Engineer: How does a nanobody grip a site where charged side chains lie among aromatic rings and exposed backbone? The target is phosphinothricin acetyltransferase from an Anaerolineae bacterium.

Target sequence: MTAAEQHSFSLQAQVRFRTAIREDLPKLEWGGEYLHFRRVFQRTYEEQIAGDRLMLVADFNGFPIGQIFIQLQSLDRMFWDFRKRGYFYSLRVMEPFRGLGLGTALLEEAESILQERNYHMVTIAAAKENARARRLYERCGYRVVSEDAGRWSYIDHEGVTRYVHEPCWILEKNLRPPR

Starting nanobody: EVQLLESGGGLVQAGDSLRLSCAASGRTDRIVVMGWFRQAPGKEREFVAAIKWSSGSTYYADSVKGRFTISRDNAKNTVYLQMNSLKPEDTAIYYCAAARASDYYDHPIQYYKIYWGQGTQVTVSS

Here is the predicted structure of the unmutated complex.
């Protein structure tokens, strides 16, 4: 037998869900994997301070191993009927921690925050190439309601505008189902 | 920054009409919807009417359909609410609201910031 099969042990670890603090921002680059989002994280944090967004993190020993961001302002239909609607985006879990249910747990914690704030609906986008994300959201009670071309942009860490074209499904969940 | 200034409220009798105005100033270049909400004492703020700025499409709460008309004057960045056949249950503070599209897109879905006026009182006596 190989040495890798002779030794095992169990780890008990606690992951805390909390909003990001300024010290998390460099850590969310995950060793450079998301260096290009440095300015995005800074702007998102500023908007959290202003009350327009939340940066929810999964904290493991002071290090954010997962994230989901919440846009607290409603989407296109909000103004029409003025129901509180949120938008989740940027759901990520560090690769070594995938497959442990953290993505679902982050999503559920974000939903709980919006429910406590009396939001009726929430939206999330899944890239059409990412069938796994769509299946996850559908298992969590989201349903596809429309599509989007996924055209957006950001300013990277060097000040360069980067353009994204990532066709996506738009999924929606009712946070206040009938009882 | 968007600033909204309401006018036209007052005290009227049931059956009367009033016209509310709301002028937008400041960064109005990306306003996509303007509308009206109201809040009666002890109640939550509720939707009354809205108008999409580019298309002119209008939307009304069921409680005011057929009695209230929302309109706009693009040159003045102003929205109006014509309120006919007023009832005592229309008594409330009426708030103007505007949704402005963000200048910055860092995700696929456009988000909006909502700006509110200070409100104008409408009182309808029996």
């Amino acid at each position: 037998m190989t040495a890798a099969e002779q030794h095992s042990f169990s780890l008990q670890a606690q992951v805390r869900f909390r909003t990001a603090i300024r010290e998390d921002l460099p850590k969310l680059e995950w060793g450079g994997e998301y260096l290009h989002f440095r300015r995005v994280f800074q702007r998102t944090y500023e908007e959290q301070i202003a009350g327009d967004r939340l940066m929810l993190v999964a904290d493991f020993n002071g290090f954010p191993i997962g994230q989901i961001f919440i846009q607290l302002q409603s989407l296109d239909r909000m103004f029409w009927d003025f129901r509180k609607r949120g938008y989740f985006y940027s759901l990520r879990v560090m690769e070594p921690f995938r497959g442990l249910g953290l993505g679902t747990a982050l999503l559920e914690e974000a939903e709980s925050i919006l429910q406590e704030r009396n939001y009726h609906m929430v939206t999330i986008a899944a890239a059409k190439e990412n069938a796994r994300a769509r299946r996850l959201y559908e298992r969590c009670g989201y349903r596809v309601v429309s599509e989007d071309a996924g055209r957006w942009s950001y300013i990277d860490h060097e000040g360069v505008t980067r353009y994204v074209h990532e066709p996506c499904w738009i999924l929606e969940k009712n946070l206040r189902p009938p009882r | 920054e968007v600033q909204l200034l309401e006018s036209g409220g007052g005290l009227v009798q049931a059956g009367d009409s009033l016209r509310l105005s709301c002028a937008a100033s400041g960064r109005t270049d990306r306003i996509v919807v303007m509308g009206w909400f109201r809040q009666a004492p002890g109640k939550e703020r509720e939707f009354v009417a809205a108008i999409k700025w580019s298309s002119g499409s209008t939307y009304y709460a069921d409680s005011v359909k057929g009695r209230f008309t929302i309109s706009r004057d693009n040159a003045k960045n102003t929205v109006y609410l014509q309120m006919n056949s007023l009832k005592p249950e229309d008594t409330a503070i009426y708030y103007c609201a505007a949704a402005r599209a963000s200048d910055y897109y860092d995700h696929p879905i456009q988000y909006y910031k909502i700006y509110w006026g200070q409100g104008t009182q409408v009182t309808v006596s029996s």

Analyst: The structures and outcomes here all come from prediction and may not reflect real binding. Numbering runs sequentially along each chain, and every replacement is in the nanobody. The starting design, our first incumbent, has no reliable placement on the target.

Engineer: Is Asp106 to Asn, in CDR3, deleterious to binding?

Analyst: Yes, it is predicted to be deleterious. Neither version docks convincingly, so contacts cannot explain why. The incumbent stays.

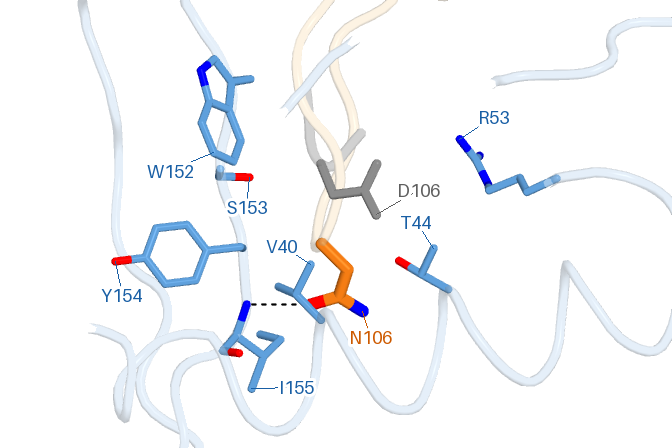
Asp106 to Asn, old side chain gray and new orange, with target Val40, Arg53 and Ser153 in blue. Throughout, dashed lines are the polar contacts of just the one model drawn; some don't hold up in repeat predictions, and the text doesn't count them.

Engineer: Do Ala97 to Pro, Tyr105 to Glu and Tyr112 to Asn, all in CDR3, tighten or loosen the complex?

Analyst: Neither; modelled binding is about the same. Pro97 rests against target Phe82, Glu105 forms a backbone hydrogen bond with target Ser153, and Asn112 grazes the target loop around Leu75. These replacements are not kept.

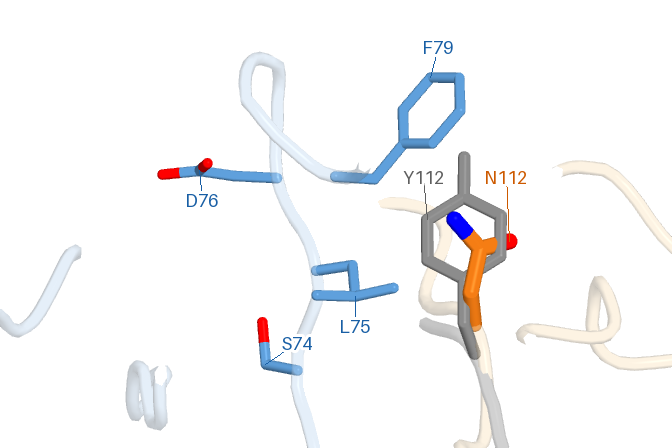
Tyr112 to Asn, with target Ser74, Leu75 and Phe79.

Engineer: What happens with Tyr59 to Phe in CDR2, plus Tyr111 to Phe and Lys113 to Gln in CDR3?

Analyst: Predicted binding decreases. Two hydroxyls and a positive charge go, but no dependable structure shows which matters. The incumbent holds.

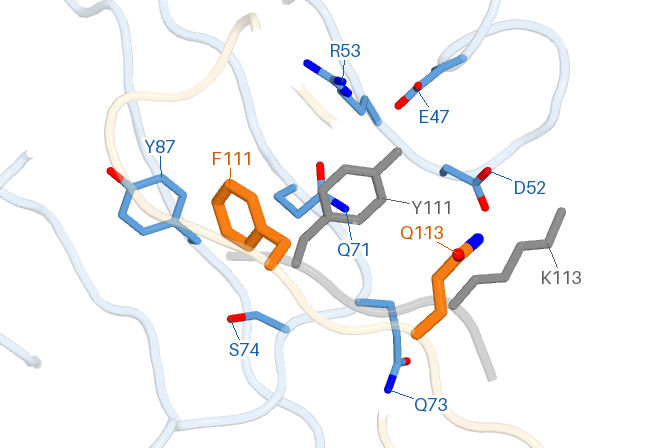
Tyr111 to Phe and Lys113 to Gln, with target Glu47, Asp52 and Arg53.

Engineer: Do His107 to Gly, Ile109 to Thr and Gln110 to Glu, in CDR3, make the binder stickier?

Analyst: No, it is computed to be less sticky. Its placement remains uncertain, leaving the cause open, and the starting design stays.

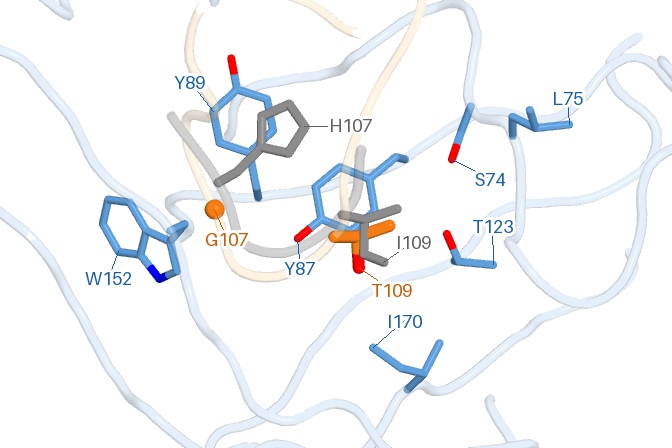
Ile109 to Thr and His107 to Gly, with target Tyr87, Tyr89 and Trp152.

Engineer: Are His107 to Ser and Gln110 to Arg deleterious?

Analyst: No, the prediction is that they are advantageous, and a defined complex emerges. Ser107 hydrogen-bonds to target Gln71 and sits against target Tyr89, while Arg110 pairs its backbone with that of target Leu75. A small hydroxyl side chain may fit better than histidine's ring, though neither replacement is isolated. Both enter the new incumbent.

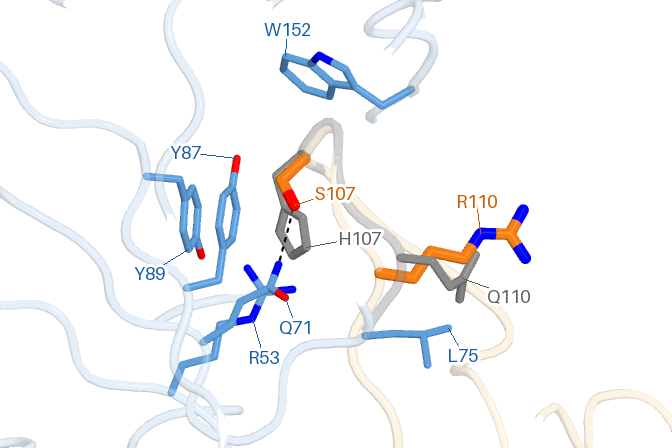
His107 to Ser and Gln110 to Arg, with target Gln71, Leu75 and Tyr89.

Engineer: Do Tyr59 to Phe and Lys113 to Tyr tighten or loosen the complex?

Analyst: They loosen the modelled complex. In the incumbent, Tyr59 leans on target Trp80 and Lys113 brushes target Gln73. The variant cannot be placed reliably, and either replacement could be responsible. Both are dropped.

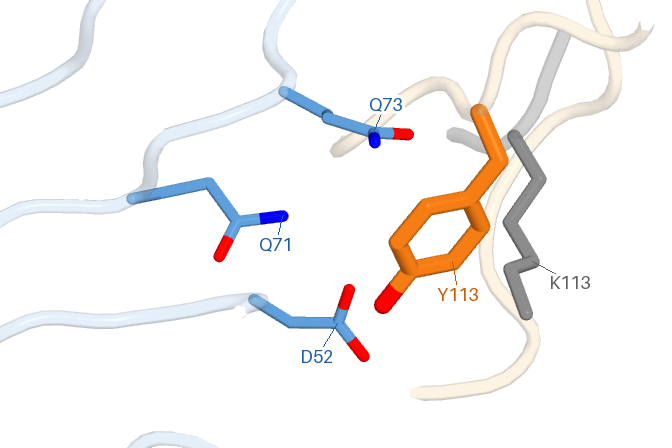
Lys113 to Tyr, with target Asp52, Gln71 and Gln73.

Engineer: Suppose the trial is Tyr111 to Gly alone. What happens to binding?

Analyst: It is expected to increase. Tyr111 hydrogen-bonds to target Glu47 and lies against target Arg53 and Gln71; glycine instead bonds to that glutamine through its backbone. Framework Phe37 gains contact with target Asp81, while binder Ala99 and Tyr112 leave target Phe79 and binder Arg110 loses its backbone bond. Shedding the ring may let the loop settle better despite those losses. Gly111 joins the incumbent.

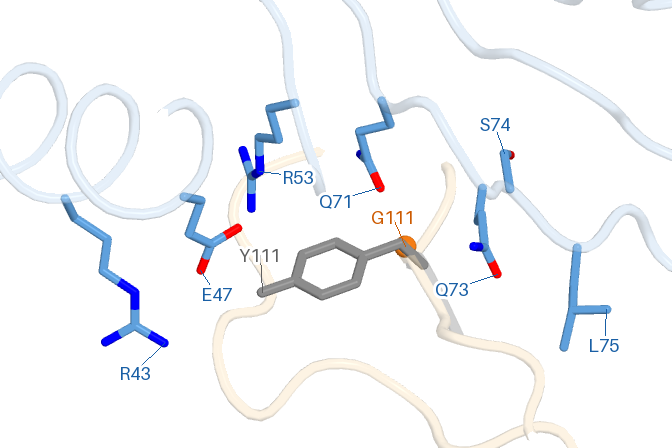
Tyr111 to Gly, with target Glu47, Arg53 and Gln71.

Engineer: Do Ser102 to Glu and Ser107 to Glu, in CDR3, make it stickier?

Analyst: No, far less sticky in the prediction. Ser102 only skims target Glu47 and Arg53, whereas Ser107 bonds to target Gln71 and touches target Tyr87. The glutamates leave no clear docking, perhaps because of their length or charge. Neither is kept.

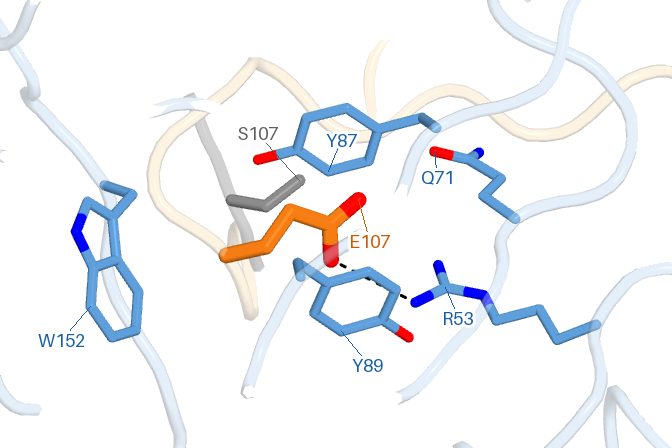
Ser107 to Glu, with target Gln71, Tyr87 and Tyr89.

Engineer: Are Asp106 to Asn, Pro108 to Phe and Arg110 to Glu deleterious?

Analyst: Yes, severely, as modelled. The incumbent's Asp106 forms a salt bridge with target Arg53, its Pro108 nestles against target Trp152 and Cys168, and its Arg110 lightly touches the target around Leu75. With charge and shape altered together, no trustworthy complex remains. The incumbent stands.

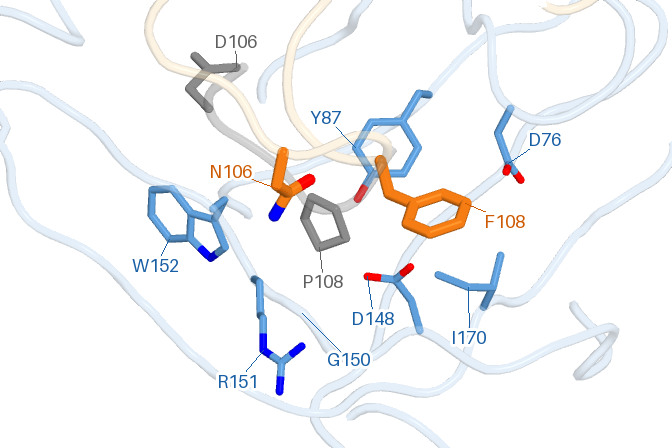
Pro108 to Phe and Asp106 to Asn, with target Gly150, Trp152 and Ile170.

Engineer: Do Gly111 to Met and Tyr112 to Asn tighten or loosen the complex?

Analyst: They greatly loosen the computed complex. Gly111 and Tyr112 make backbone hydrogen bonds to target Gln71 and Gln73 respectively, and the tyrosine covers target Leu75. The variant has no settled position and is discarded; methionine may crowd the loop, or asparagine may offer too little nonpolar surface.

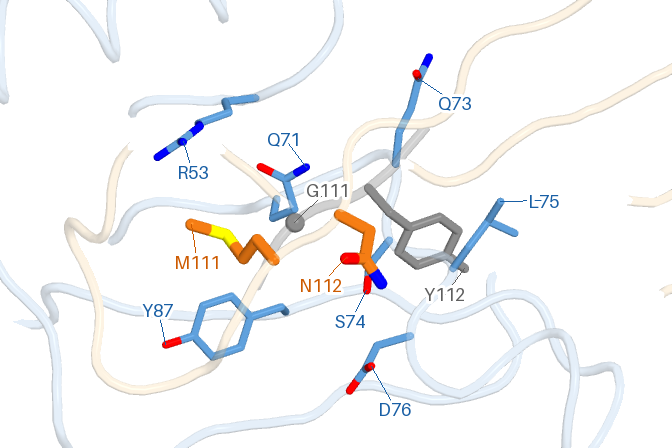
Tyr112 to Asn and Gly111 to Met, with target Gln71, Gln73 and Leu75.

Engineer: What happens on introducing Tyr59 to Phe, Pro108 to Leu and Tyr112 to Pro?

Analyst: Predicted binding falls sharply. The original residues meet target Trp80, Trp152 and Leu75 respectively, and the variant lacks a credible fit. This trial cannot apportion the damage, and the incumbent remains.

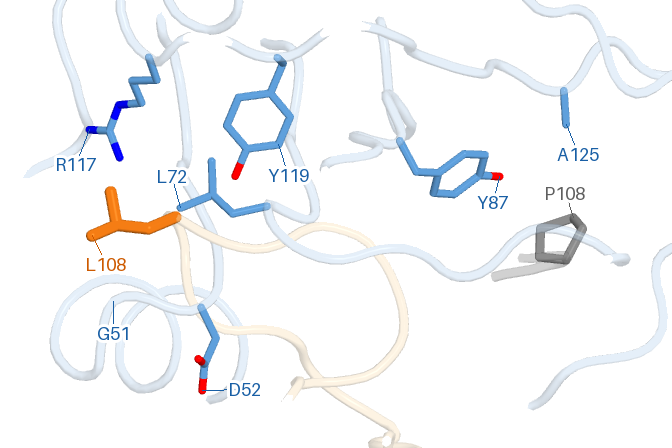
Pro108 to Leu, laid onto the earlier design's pose, with target Leu72, Tyr87 and Tyr119.

Engineer: Does Asp106 to Asn alone make this incumbent stickier?

Analyst: No, it is predicted to be much less sticky. A neutral amide cannot keep the salt bridge to target Arg53, and docking becomes uncertain. This incumbent apparently depends on that pairing, and it keeps aspartate.

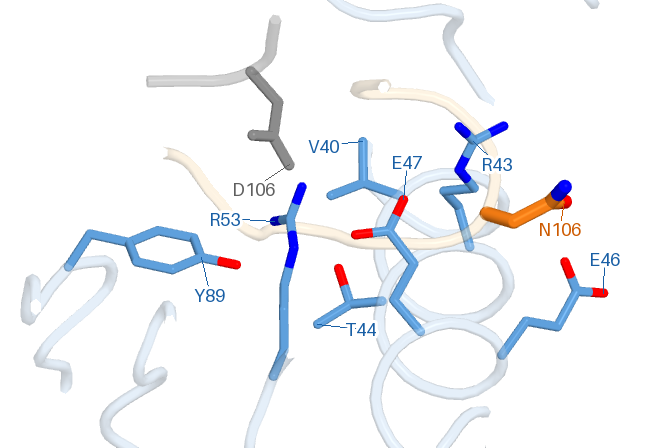
Asp106 to Asn, overlaid on the earlier design's pose, with target Arg43, Glu47 and Arg53.

Engineer: Is Tyr112 to Pro deleterious by itself?

Analyst: Yes, strongly so in the model. Tyrosine's backbone bond with target Gln73 and contact with target Leu75 give way to an unresolved complex. Proline lacks an amide hydrogen and restricts the backbone, either of which could spoil that pairing. It is not kept.

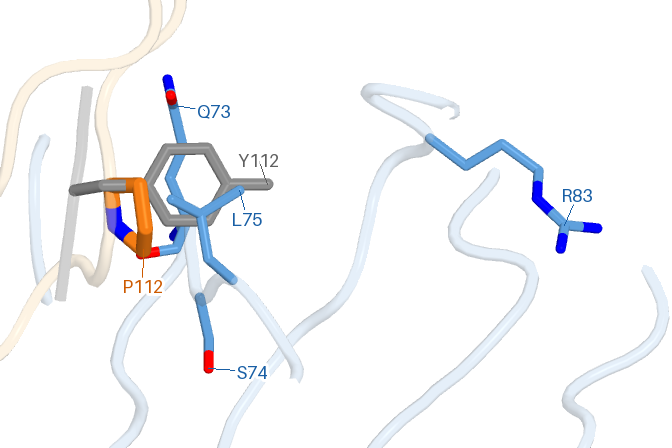
Tyr112 to Pro, laid onto the earlier design's pose, with target Gln73, Ser74 and Leu75.

Engineer: Do Asp106 to Asn, Gly111 to Ser and Tyr112 to Leu tighten or loosen the complex?

Analyst: They greatly tighten the modelled complex, and all enter the incumbent. Asn106 gives up the salt bridge but meets target Val40 and pairs backbones with target Ser153. Ser111 trades glycine's backbone bond for packing against target Gln71 and a hydrogen bond to target Arg53. Leu112 keeps the backbone bond to target Gln73 and contacts target Ser74, Leu75 and Met78.

Nearby, binder Asp103 gains a salt bridge to target Arg43. Binder Tyr104 moves from that arginine to target Trp152 and takes over binder Tyr105's backbone bond to target Ser153, while binder Ser107 loses its bond to target Gln71. Serine may make Asn106 affordable by giving target Arg53 another partner, but no replacement earns the credit alone.

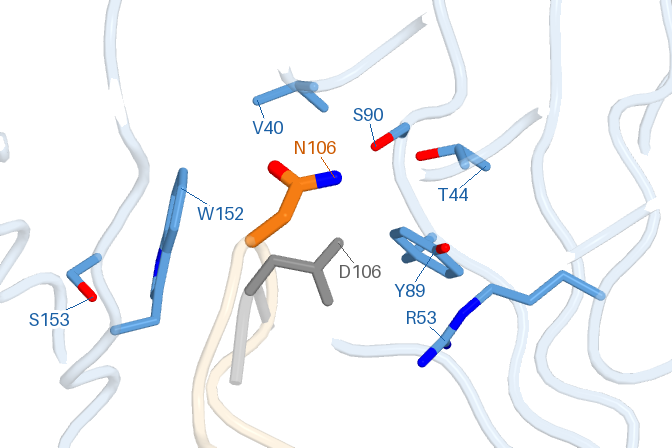
Asp106 to Asn, with target Val40, Arg53 and Ser153.

Engineer: What happens to binding with Ile109 to Ser and Ser111 to Arg?

Analyst: It is expected to drop steeply. Ile109 lies against target Asp76, Tyr87 and Ile170, with a backbone bond to target Gln71. Serine removes nonpolar bulk there, while arginine puts a large cation where Ser111 meets target Arg53. Either could explain why no convincing complex forms. The incumbent stays.

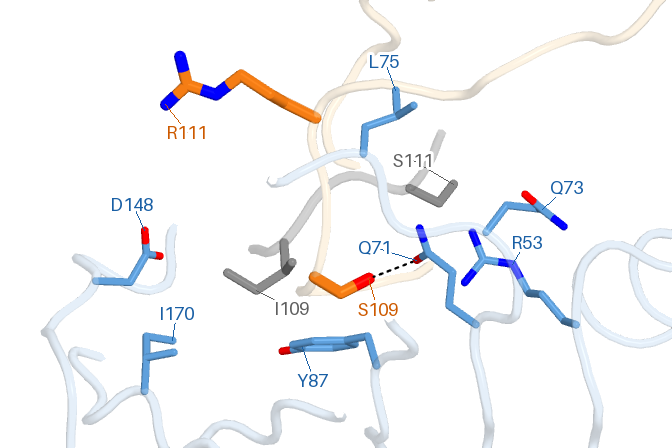
Ile109 to Ser and Ser111 to Arg, with target Arg53, Tyr87 and Ile170.

Engineer: Which design is best overall?

Analyst: The one carrying Asp106 to Asn, His107 to Ser, Gln110 to Arg, Tyr111 to Ser and Tyr112 to Leu. It has a confidently modelled interface and is predicted to bind far better than the start.

Final sequence: EVQLLESGGGLVQAGDSLRLSCAASGRTDRIVVMGWFRQAPGKEREFVAAIKWSSGSTYYADSVKGRFTISRDNAKNTVYLQMNSLKPEDTAIYYCAAARASDYYNSPIRSLKIYWGQGTQVTVSS

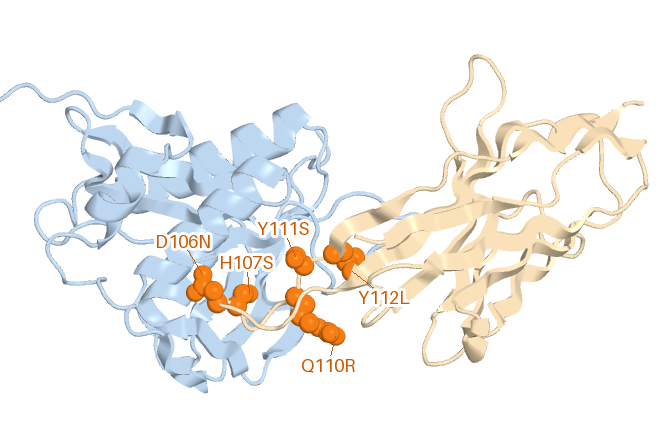
The whole final complex, target pale blue and binder pale orange, with side chains that differ from the start as orange spheres.

Engineer: What does this target want from a binder?

Analyst: The predictions favor a CDR3 that hydrogen-bonds through its backbone: positions 104 and 106 to target Ser153, and 109, 110 and 112 to target Gln71, Leu75 and Gln73. Along that loop they favor small side chains at 107 and 111, and nonpolar packing from Pro108, Ile109 and Leu112. Binder Asp103 and Lys113 supply opposite charges for target Arg43 and Asp52. A second patch, target Trp80 through Phe82, is covered by binder residues including Val33, Phe37, Tyr59 and Ile114.

The predictions argue against proline at 112, and against neutralizing binder Asp106 on its own, probably because target Arg53 needs a partner. Less certainly, since those trials combine replacements, they disfavor glutamate at 102, 107 or 110, larger residues at 108, polar ones at 109, long ones at 111, and removing the hydroxyl of binder Tyr59.